# Reading a Mixed Surface: Nanobody Design Against a Myb/SANT-like Domain

A protein surface that is greasy in one place and charged in the next is awkward to bind. Nonpolar side chains want to be covered by nonpolar partners, while charged and polar ones lose contact with water when covered and need something in return. A binder has to satisfy both demands at once, with neighboring side chains that share very little space.

The target here poses that problem. It is a Myb/SANT-like DNA-binding domain-containing protein from Clupeocephala, a large group of bony fishes. The site combines leucines, an alanine and a proline with lysines, acidic residues and small polar side chains, mostly on helices, with a short loop stretch between.

Target sequence: MADGSGSACGEVIFKWSRSAIEAFIKARIEKERLFTGEKNSALSAWKTILLELGLADKVTPQQARKKWDNLKKKYKELKCPPSGSGTDNGEATAATWPWFSLMDEALGN

The binder is a nanobody, a single antibody domain that reaches its target mainly through three loops, CDR1, CDR2 and CDR3. Its residues are numbered sequentially along the chain shown.

Starting nanobody sequence: QVQLQESGGGLVEAGGSLRLSCLGSGLISRVRVVGWFRQAPGKEREFVASILMTDGSTNYADSVKGRFTISRDNAKNTVYLQMSSLKPEDTAVYYCAGLLNSGDIVWGQGTQVTVSS

Predicted structure:
């Protein structure tokens, strides 16, 4: 299912290129004020972001939220790695993950 | 049912100005966001500008900031795109789109803008 082995048949899954992820993060940062904490505000904000990215017919708001949650999770893991994990077995680090600086701009203190 | 119709396109010399109009009809109170997009031959459609109908806030693509202004006239059910300092690379078919409360998107038919040097 995931990368490269079972070609999708039936459902078309949007493939996130590096440039698409960069534009997505930037758009989320630019629209921060629309995420007021109310449930309807987040749905509306994601629909607006997707429209402005030209992705409204390719990505659902739920998929956009999940993509963002996954980016946040990865960022937090790289910023504060679990203690005792022995992390340098080829996994991404804060220095090697392409979106760390951009995510740090979005979420950093 | 919401319908959008663009007008105001045409041929203009570089450095010139045009104002595009996006006229809405039908249940236009359901339109949450109006955006302008453009598509040049052989390219993907790209975002130009948007206005949120809830608070009037606007957003622009970097390539048009300072040259284009999106605005609305609620009495006329019209959203405008004022284009100035036009460049040949602004040549495209321009579309308006409305994001509805339902999440559906309504597109206009498009209006051609051609900027000659």
């Amino acid at each position: 299912m995931a990368d490269g082995s079972g070609s999708a048949c039936g459902e078309v899954i949007f493939k996130w290129s590096r440039s698409a992820i960069e534009a997505f993060i930037k758009a989320r940062i630019e629209k921060e004020r629309l995420f007021t904490g109310e449930k309807n505000s987040a749905l509306s904000a994601w629909k607006t972001i997707l429209l402005e990215l030209g992705l409204a017919d390719k990505v659902t708001p739920q998929q956009a939220r999940k993509k963002w949650d996954n980016l946040k999770k990865k960022y937090k893991e790289l910023k504060c790695p679990p203690s005792g994990s022995g992390t340098d077995n080829g996994e991404a680090t804060a220095a090697t993950w392409p979106w760390f600086s951009l995510m740090d701009e979005a979420l950093g203190n | 049912q919401v319908q959008l119709q663009e007008s105001g396109g045409g041929l203009v010399e570089a450095g010139g100005s045009l104002r595009l109009s996006c006229l809405g009809s039908g249940l236009i109170s359901r339109v949450r966001v109006v955006g302008w997009f453009r598509q040049a031959p052989g390219k993907e459609r790209e975002f130009v500008a948007s206005i949120l109908m809830t608070d009037g806030s606007t957003n622009y693509a970097d390539s048009v900031k300072g040259r284009f202004t999106i605005s609305r006239d609620n009495a006329k059910n019209t959203v405008y795109l004022q284009m100035s300092s036009l460049k040949p690379e602004d040549t495209a078919v321009y579309y308006c789109a409305g994001l509805l409360n339902s999440g559906d998107i309504v597109w206009g038919q498009g209006t051609q803008v051609t900027v000659s040097s």

On the target, Leu34, Leu50, Leu51, Ala56 and Pro61 supply nonpolar surface. Lys31 and Lys47 bring positive charge, Glu52 and Asp57 negative charge, and Ser44, Thr48 and Gln62 polar groups.

Both the structures and the verdicts on binding below are computed from models of the two proteins together; nothing here was measured. Each round tests one or two replacements on the parent sequence, meaning the best design so far.

## 1. What do R32D + I105L do to the two ends of the interface?

Arg32, in CDR1, hydrogen-bonds to target Ser44 and rests against it. Ile105, in CDR3, sits against target Leu51. One replacement reverses a charge; the other keeps a nonpolar side chain but changes its shape.

The pair is predicted to improve binding, and becomes the new parent sequence. Asp32 now forms a salt bridge with target Lys47, while Leu105 contacts target Asp57. Opposite charges at position 32 are a plausible part of the gain, but the whole pose shifts, and the two replacements are not tested apart.

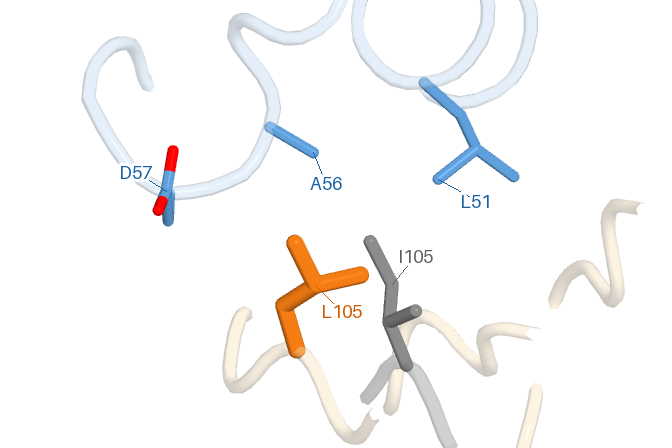
Close-up of I105L, with the old side chain in gray, the new one in orange and target residues Leu51, Ala56 and Asp57 in blue. Each close-up shows one of several predicted models, with close polar atoms joined by dashes; the discussion ignores those that don't recur across predictions.

## 2. How does the site respond to S57I + L99Y?

Ser57, in CDR2, has no steady contact with the target in the parent sequence. Leu99, in CDR3, lies against target Lys47 and Ala56. The replacements put a larger nonpolar side chain at 57 and an aromatic one at 99.

This version outperforms its parent in silico and is carried forward. Ile57 now covers target Leu34, and Tyr99 touches Lys47, Leu51, Ala56 and Pro61. Added nonpolar and aromatic surface probably suits this part of the target, though the round cannot divide the credit between the two.

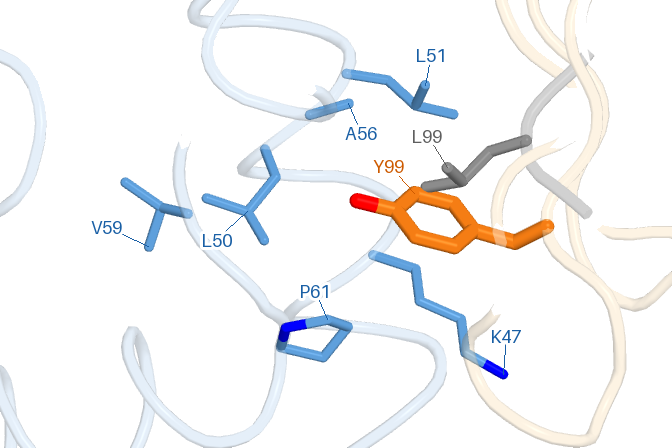
Close-up of L99Y beside target residues Lys47, Leu50, Leu51, Ala56, Val59 and Pro61.

## 3. Can S50R + L100F make use of the target's acidic side?

Ser50, in CDR2, comes only loosely near target Thr48 and Leu51. Leu100, in CDR3, contributes a hydrogen bond from its backbone to target Lys47. The replacements introduce a long positive side chain and an aromatic one.

The calculation strongly disfavors the pair, so the parent sequence stays. Arg50 does gain a salt bridge with target Glu52, and Phe100 keeps the backbone hydrogen bond. However, Asp32 loses its hydrogen bond to Ser44, and Ile57 loses its contact with Leu34. Perhaps the bulkier side chains disturb their neighbors; either way, one new salt bridge does not guarantee a better predicted interface.

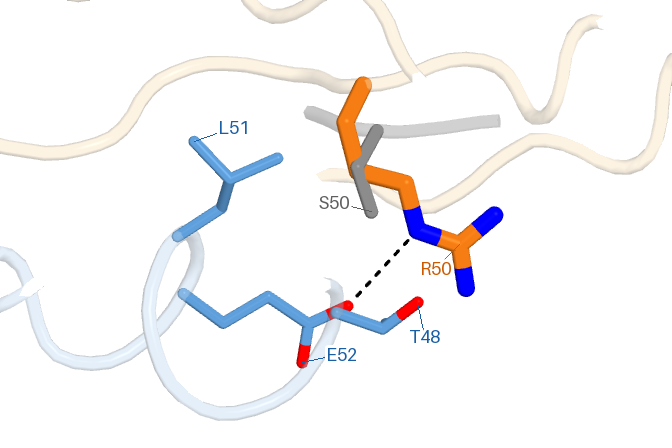
Close-up of S50R, with target residues Thr48, Leu51 and Glu52.

## 4. Does V34L matter at the edge of the contact area?

Val34, in CDR1, has only a marginal contact with target Leu51. Leucine is slightly larger and equally nonpolar.

The prediction is essentially unchanged, and the parent sequence is kept. Leu34 of the binder remains just as marginal to target Leu51. A conservative replacement with so little contact to alter would be expected to have little effect.

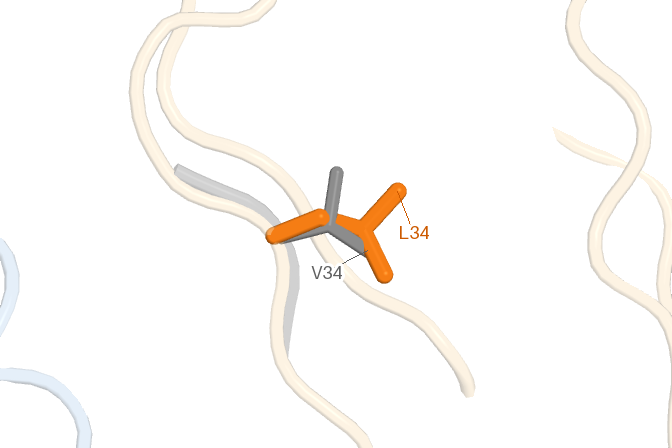
Close-up of V34L, where no target residue is near enough to be drawn.

## 5. What follows from L52E + L105Y?

Leu52, in CDR2, rests on target Thr48. Leu105, in CDR3, covers target Ala56 and Asp57. One replacement brings in a negative charge, the other an aromatic ring with a hydroxyl group.

The double replacement is expected to be a much weaker binder, and it is not carried forward. The model gives no trustworthy placement for either new side chain, so there are no new contacts to interpret. Exchanging a nonpolar leucine for a charged glutamate is a possible cause, but Tyr105 could be responsible too.

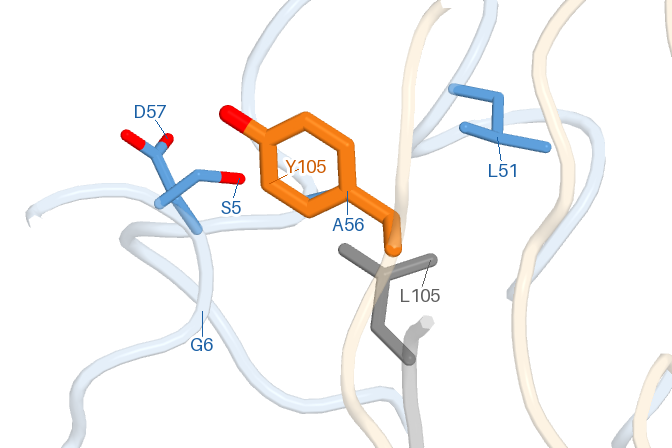
Close-up of L105Y near target residues Ser5, Gly6, Leu51, Ala56 and Asp57.

## 6. How much does the interface rely on Val33, tested by V33A?

Val33, in CDR1, touches target Lys47 and Leu51. Alanine keeps the nonpolar character but is smaller.

The calculation sees no meaningful difference, and the parent sequence remains in place. Ala33 is left with a faint contact to Leu51, and Asp32 loses its hydrogen bond to Ser44. Meanwhile, Leu52 trades Thr48 for Ser44, and Asn59 gains contact with Thr48. These small gains may offset the losses.

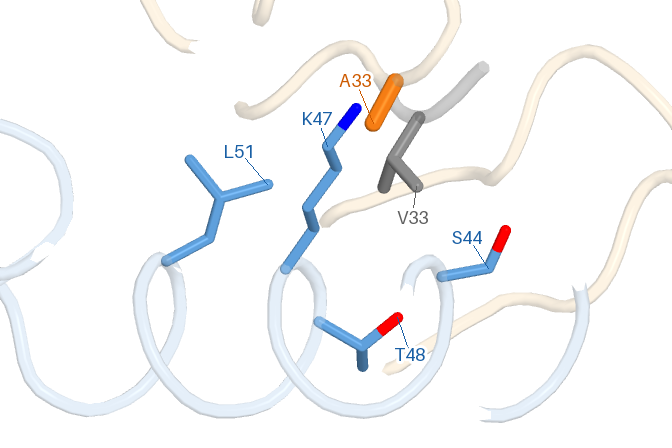
Close-up of V33A, with target residues Ser44, Lys47, Thr48 and Leu51.

## 7. What is the effect of I57A + N101R?

Ile57, in CDR2, covers target Leu34. Asn101, in CDR3, lies loosely near target Leu43 and Lys47. The first replacement trims a nonpolar side chain, and the second adds a positive charge.

The pair underperforms its parent in silico, a plain loss, and is set aside. Ala57 retains only a slight contact with Leu34, while residue 101 gains a hydrogen bond from its backbone to Lys47. Less nonpolar cover over Leu34 probably contributes, but Arg101 may also carry part of the cost.

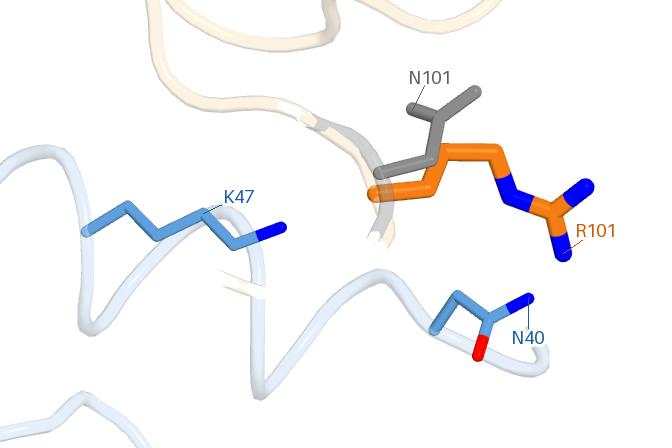
Close-up of N101R with target residues Asn40 and Lys47.

## 8. Is there a use for a side chain at position 103, tested by G103S?

Gly103, in CDR3, passes close to target Lys47 and Pro61 without a firm contact. Serine adds a small polar side chain.

The replacement is favored by the calculation, and the serine version becomes the parent sequence. Ser103 now rests against Pro61. Since this is the only replacement in the round, the predicted gain belongs to it, probably because a compact side chain adds contact where glycine had none to offer.

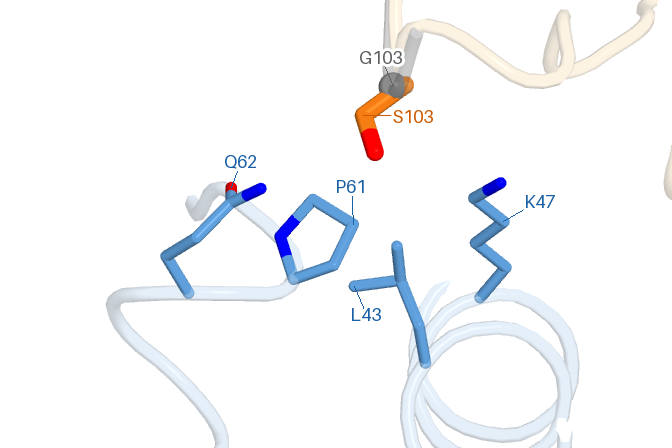
Close-up of G103S around target residues Leu43, Lys47, Pro61 and Gln62.

## 9. How do D32Y + Y99V change the contacts around Lys47?

Asp32, in CDR1, has a salt bridge with target Lys47 and a hydrogen bond to target Ser44. Tyr99, in CDR3, contacts Lys47, Leu51, Ala56 and Pro61. The replacements remove a negative charge at 32 and an aromatic ring at 99.

The predicted loss is large, and the parent sequence stands. Tyr32 contacts Ser44 only, and Val99 keeps Lys47 and Leu51 but gives up Ala56 and Pro61. The missing charge and the smaller side chain could both matter. The pose also shifts, so their effects cannot be separated.

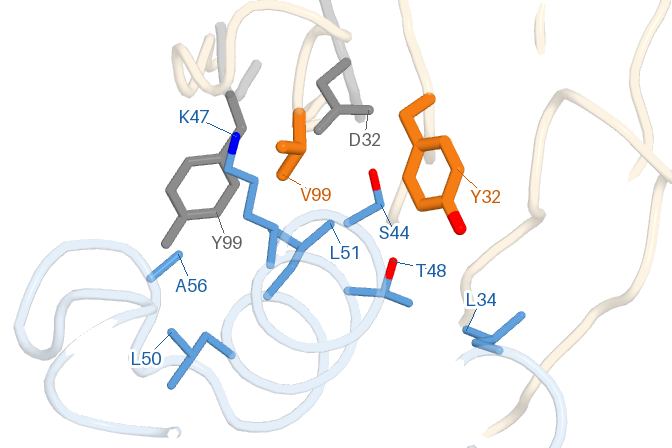
Close-up of D32Y and Y99V, with target residues Leu34, Ser44, Lys47, Thr48, Leu50, Leu51 and Ala56.

## 10. Can S50A + S103R improve on two serines?

Ser50, in CDR2, is loosely placed near target Thr48 and Leu51, while Ser103, in CDR3, rests against target Pro61. One becomes smaller and less polar, the other long and positively charged.

Binding is predicted to be badly impaired, so neither replacement is kept. Ala50 stays only faintly near Leu51, and Arg103 leaves Pro61 for a weak approach to Thr60. Leu100 also loses its backbone hydrogen bond to Lys47. A long charged side chain may suit the spot by Pro61 poorly, but S50A is not ruled out as a contributor.

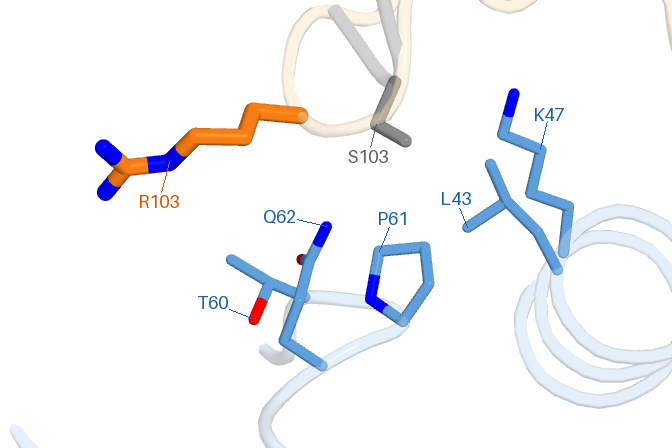
Close-up of S103R near target residues Leu43, Lys47, Thr60, Pro61 and Gln62.

## 11. Does position 99 need its ring, tested by Y99L?

Tyr99, in CDR3, touches target Lys47, Leu51, Ala56 and Pro61. Leucine is nonpolar but not aromatic.

This single replacement is strongly disfavored by the calculation, and the parent sequence holds. Leu99 retains Lys47 and Ala56 but loses Leu51 and Pro61. Asp32 also loses its hydrogen bond to Ser44. The likeliest reading is that leucine cannot replace the broad contact surface of the aromatic side chain.

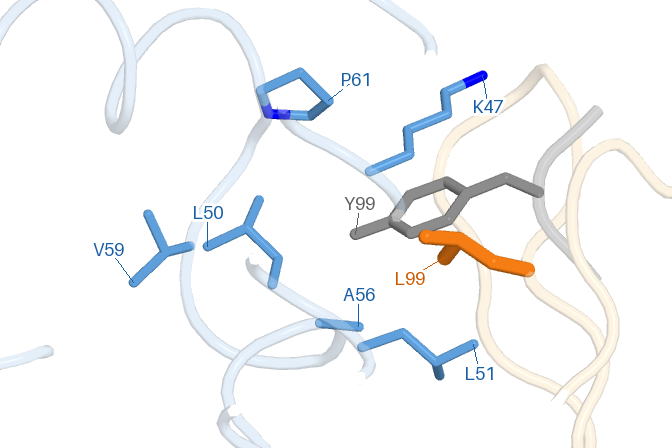
Close-up of Y99L, with target residues Lys47, Leu50, Leu51, Ala56, Val59 and Pro61.

## 12. What happens when L52E + S103R add opposite charges?

Leu52, in CDR2, sits on target Thr48, and Ser103, in CDR3, on target Pro61. The replacements put a negative charge in one loop and a positive charge in the other.

The design is expected to be a far weaker binder, and the parent sequence is retained. Glu52 of the binder only skirts target Leu34, Ser44 and Thr48, while Arg103 lies loosely near Thr60. A new hydrogen bond from Ser102 to Gln62 does not rescue the prediction. Charged side chains probably fit these spots less well than the originals, though the round does not say which costs more.

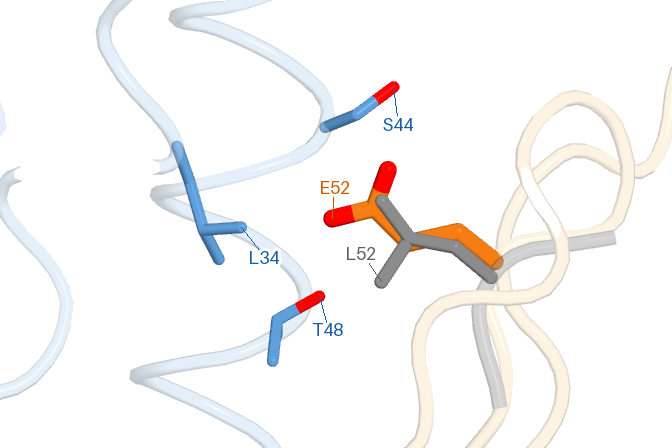
Close-up of L52E beside target residues Leu34, Ser44 and Thr48.

## 13. What do the close substitutes L52I + Y99F change?

Leu52, in CDR2, contacts target Thr48. Tyr99, in CDR3, contacts target Lys47, Leu51, Ala56 and Pro61. Isoleucine differs from leucine mainly in shape, and phenylalanine is tyrosine without the hydroxyl group.

The pair is predicted to improve binding, and both replacements enter the parent sequence. Ile52 moves its contact to Ser44, while Phe99 keeps all four of tyrosine's partners and adds Leu50. Ser103 also gains a hydrogen bond to Gln62. A less polar ring may suit the leucines better, but the contribution of L52I remains unknown.

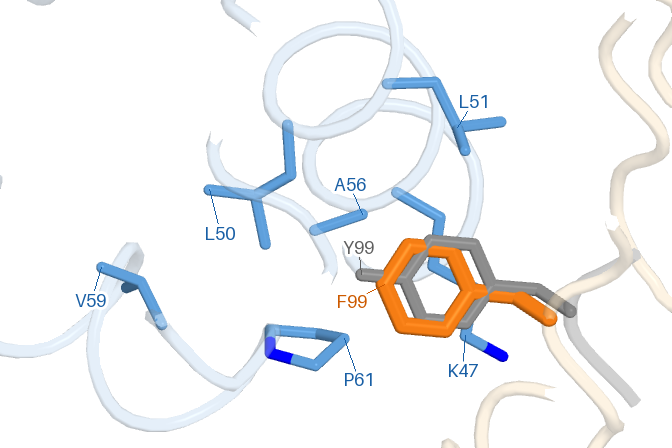
Close-up of Y99F among target residues Lys47, Leu50, Leu51, Ala56, Val59 and Pro61.

## 14. Can S103W + L105R extend CDR3's reach?

Ser103 touches target Pro61 and hydrogen-bonds to target Gln62. Leu105 covers target Ala56 and Asp57. Both replacements are much larger, and the arginine is positively charged.

The calculation returns a large predicted loss, leaving the parent sequence unchanged. Trp103 only grazes Thr60 and Gln62. Arg105 still contacts Ala56 and Asp57, but no salt bridge appears, and Leu100 loses its backbone hydrogen bond to Lys47. Size may be the difficulty at 103, although the contacts do not settle how the two replacements share the loss.

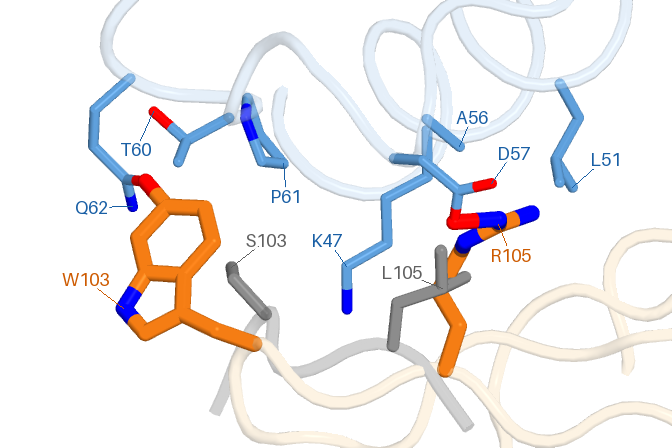
Close-up of S103W and L105R, with target residues Lys47, Leu51, Ala56, Asp57, Thr60, Pro61 and Gln62.

## 15. What if the ring moves from one loop to another, with I52F + F99V?

Ile52, in CDR2, rests on target Ser44. Phe99, in CDR3, spans target Lys47, Leu50, Leu51, Ala56 and Pro61. The replacements add an aromatic ring at 52 and remove one at 99.

The swap greatly underperforms its parent in silico and is dropped. Neither new side chain has a dependable position in the model, so its contacts cannot explain the result. Valine's smaller surface at 99 is a reasonable suspect, with Phe52 a possible second cause.

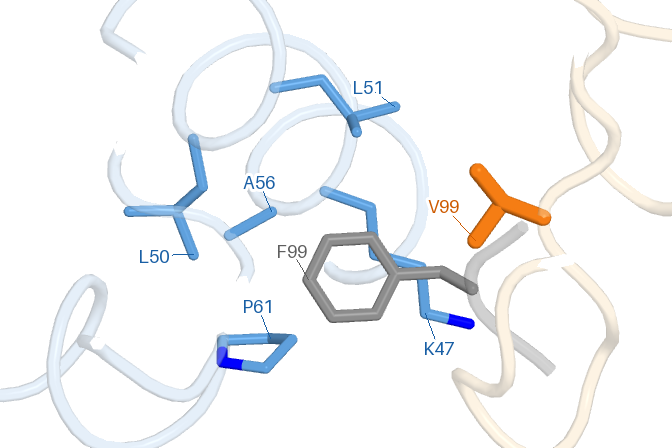
Close-up of F99V near target residues Lys47, Leu50, Leu51, Ala56 and Pro61.

## 16. Can D32T + I52P hold the CDR1 and CDR2 contacts?

Asp32, in CDR1, pairs with target Lys47 and hydrogen-bonds to target Ser44, which Ile52, in CDR2, also touches. Threonine is polar but uncharged; proline is nonpolar and restricts the backbone.

Together they are predicted to impair binding severely, and the parent sequence stays as it was. The model does not place either new residue reliably. Threonine cannot supply the negative charge that faces Lys47, which may explain part of the loss, but the effect of proline is not isolated.

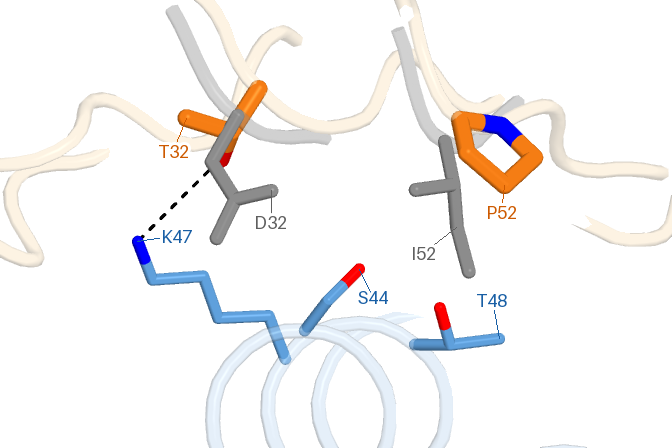
Close-up of D32T and I52P, with target residues Ser44, Lys47 and Thr48.

## 17. How does the site take two acids, S103E + L105D?

Ser103, in CDR3, contacts target Pro61 and hydrogen-bonds to target Gln62. Leu105, in the same loop, lies over target Ala56 and Asp57. Both replacements bring negative charge.

The calculation disfavors them by a wide margin, and they are not adopted. Neither acid settles into a position the model can support. Repulsion between Asp105 and the target's own Asp57 is a plausible contributor, but the role of Glu103 cannot be separated from it.

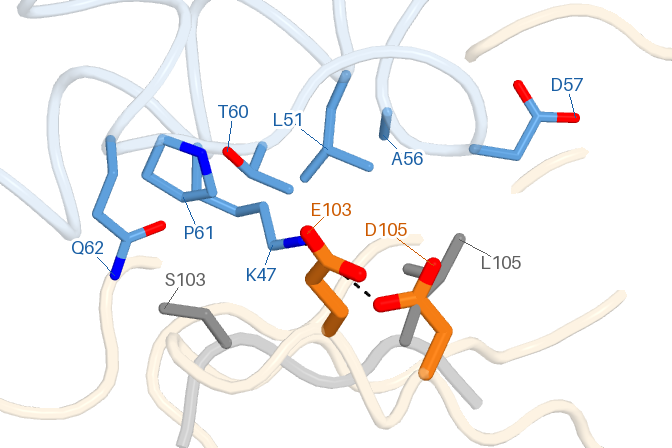
Close-up of S103E and L105D, with target residues Lys47, Leu51, Ala56, Asp57, Thr60, Pro61 and Gln62.

## 18. Is leucine an adequate stand-in for phenylalanine, tested by F99L?

Phe99, in CDR3, contacts target Lys47, Leu50, Leu51, Ala56 and Pro61. Leucine keeps the nonpolar character without the ring.

The replacement is expected to be a weaker binder, by a plain margin, so the parent sequence keeps its phenylalanine. Leu99 holds on to Lys47, Leu51 and Ala56 but loses Leu50 and Pro61. Binder Arg45 also loses its salt bridge with target Asp57, and Ser103 its hydrogen bond to Gln62. The smaller, non-aromatic side chain probably covers too little of the surface.

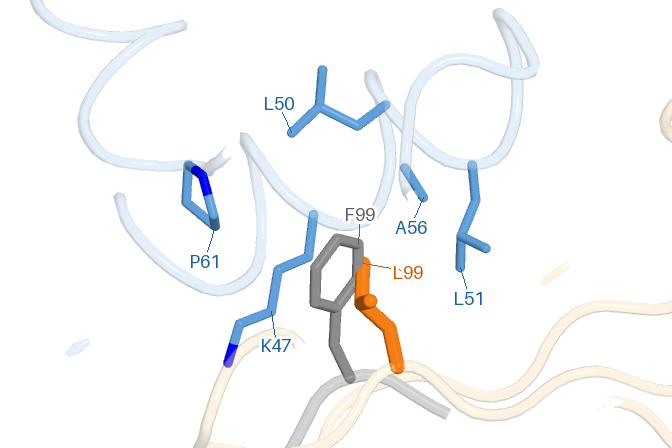
Close-up of F99L, with target residues Lys47, Leu50, Leu51, Ala56 and Pro61.

## The design that stands at the end

The best design overall is the parent sequence established in round 13. It carries R32D, L52I, S57I, L99F, G103S and I105L relative to the start, and the calculation favors it over that start by a large margin. Its modeled interface is confident, but whether it binds in reality is unknown.

Final nanobody sequence: QVQLQESGGGLVEAGGSLRLSCLGSGLISRVDVVGWFRQAPGKEREFVASIIMTDGITNYADSVKGRFTISRDNAKNTVYLQMSSLKPEDTAVYYCAGFLNSSDLVWGQGTQVTVSS

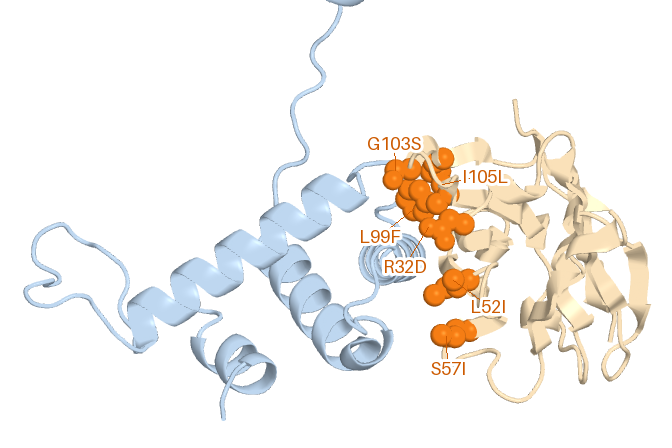
The whole final complex, with the target in pale blue, the binder in pale orange and the side chains that differ from the start as orange spheres.

## What this target wants from a binder

The clearest lesson is at position 99. The predictions favor an aromatic side chain there, spread across target Lys47, Leu51, Ala56 and Pro61. Leucine loses ground when tested alone against both tyrosine and phenylalanine, and valine appears only in disfavored pairs. Phenylalanine is the final choice, though its edge over tyrosine was seen only alongside L52I.

At position 32, the predictions favor a negative charge facing target Lys47. Tyrosine and threonine both accompany large losses, but always with a second replacement. At position 57, a nonpolar side chain large enough to cover target Leu34 looks useful, with the same caution.

Position 103 favors something small. Serine's gain over glycine is isolated, while arginine, tryptophan and glutamate all occur in strongly disfavored pairs. Leucine is the best-supported choice at 105, beside target Ala56 and Asp57; tyrosine, arginine and aspartate there all come with large predicted losses, again in pairs. At position 52, leucine and isoleucine both appear in favored designs, whereas glutamate, phenylalanine and proline do not.

Not every position is so demanding: V33A and V34L each leave the prediction about where it was. What the predictions advise against is adding charge or bulk for the sake of one attractive contact. Arg50 gains a salt bridge to target Glu52, yet its design falls far behind. For this site, they favor a broad aromatic contact at the center, a well-placed acid facing Lys47, and compact or nonpolar side chains around them.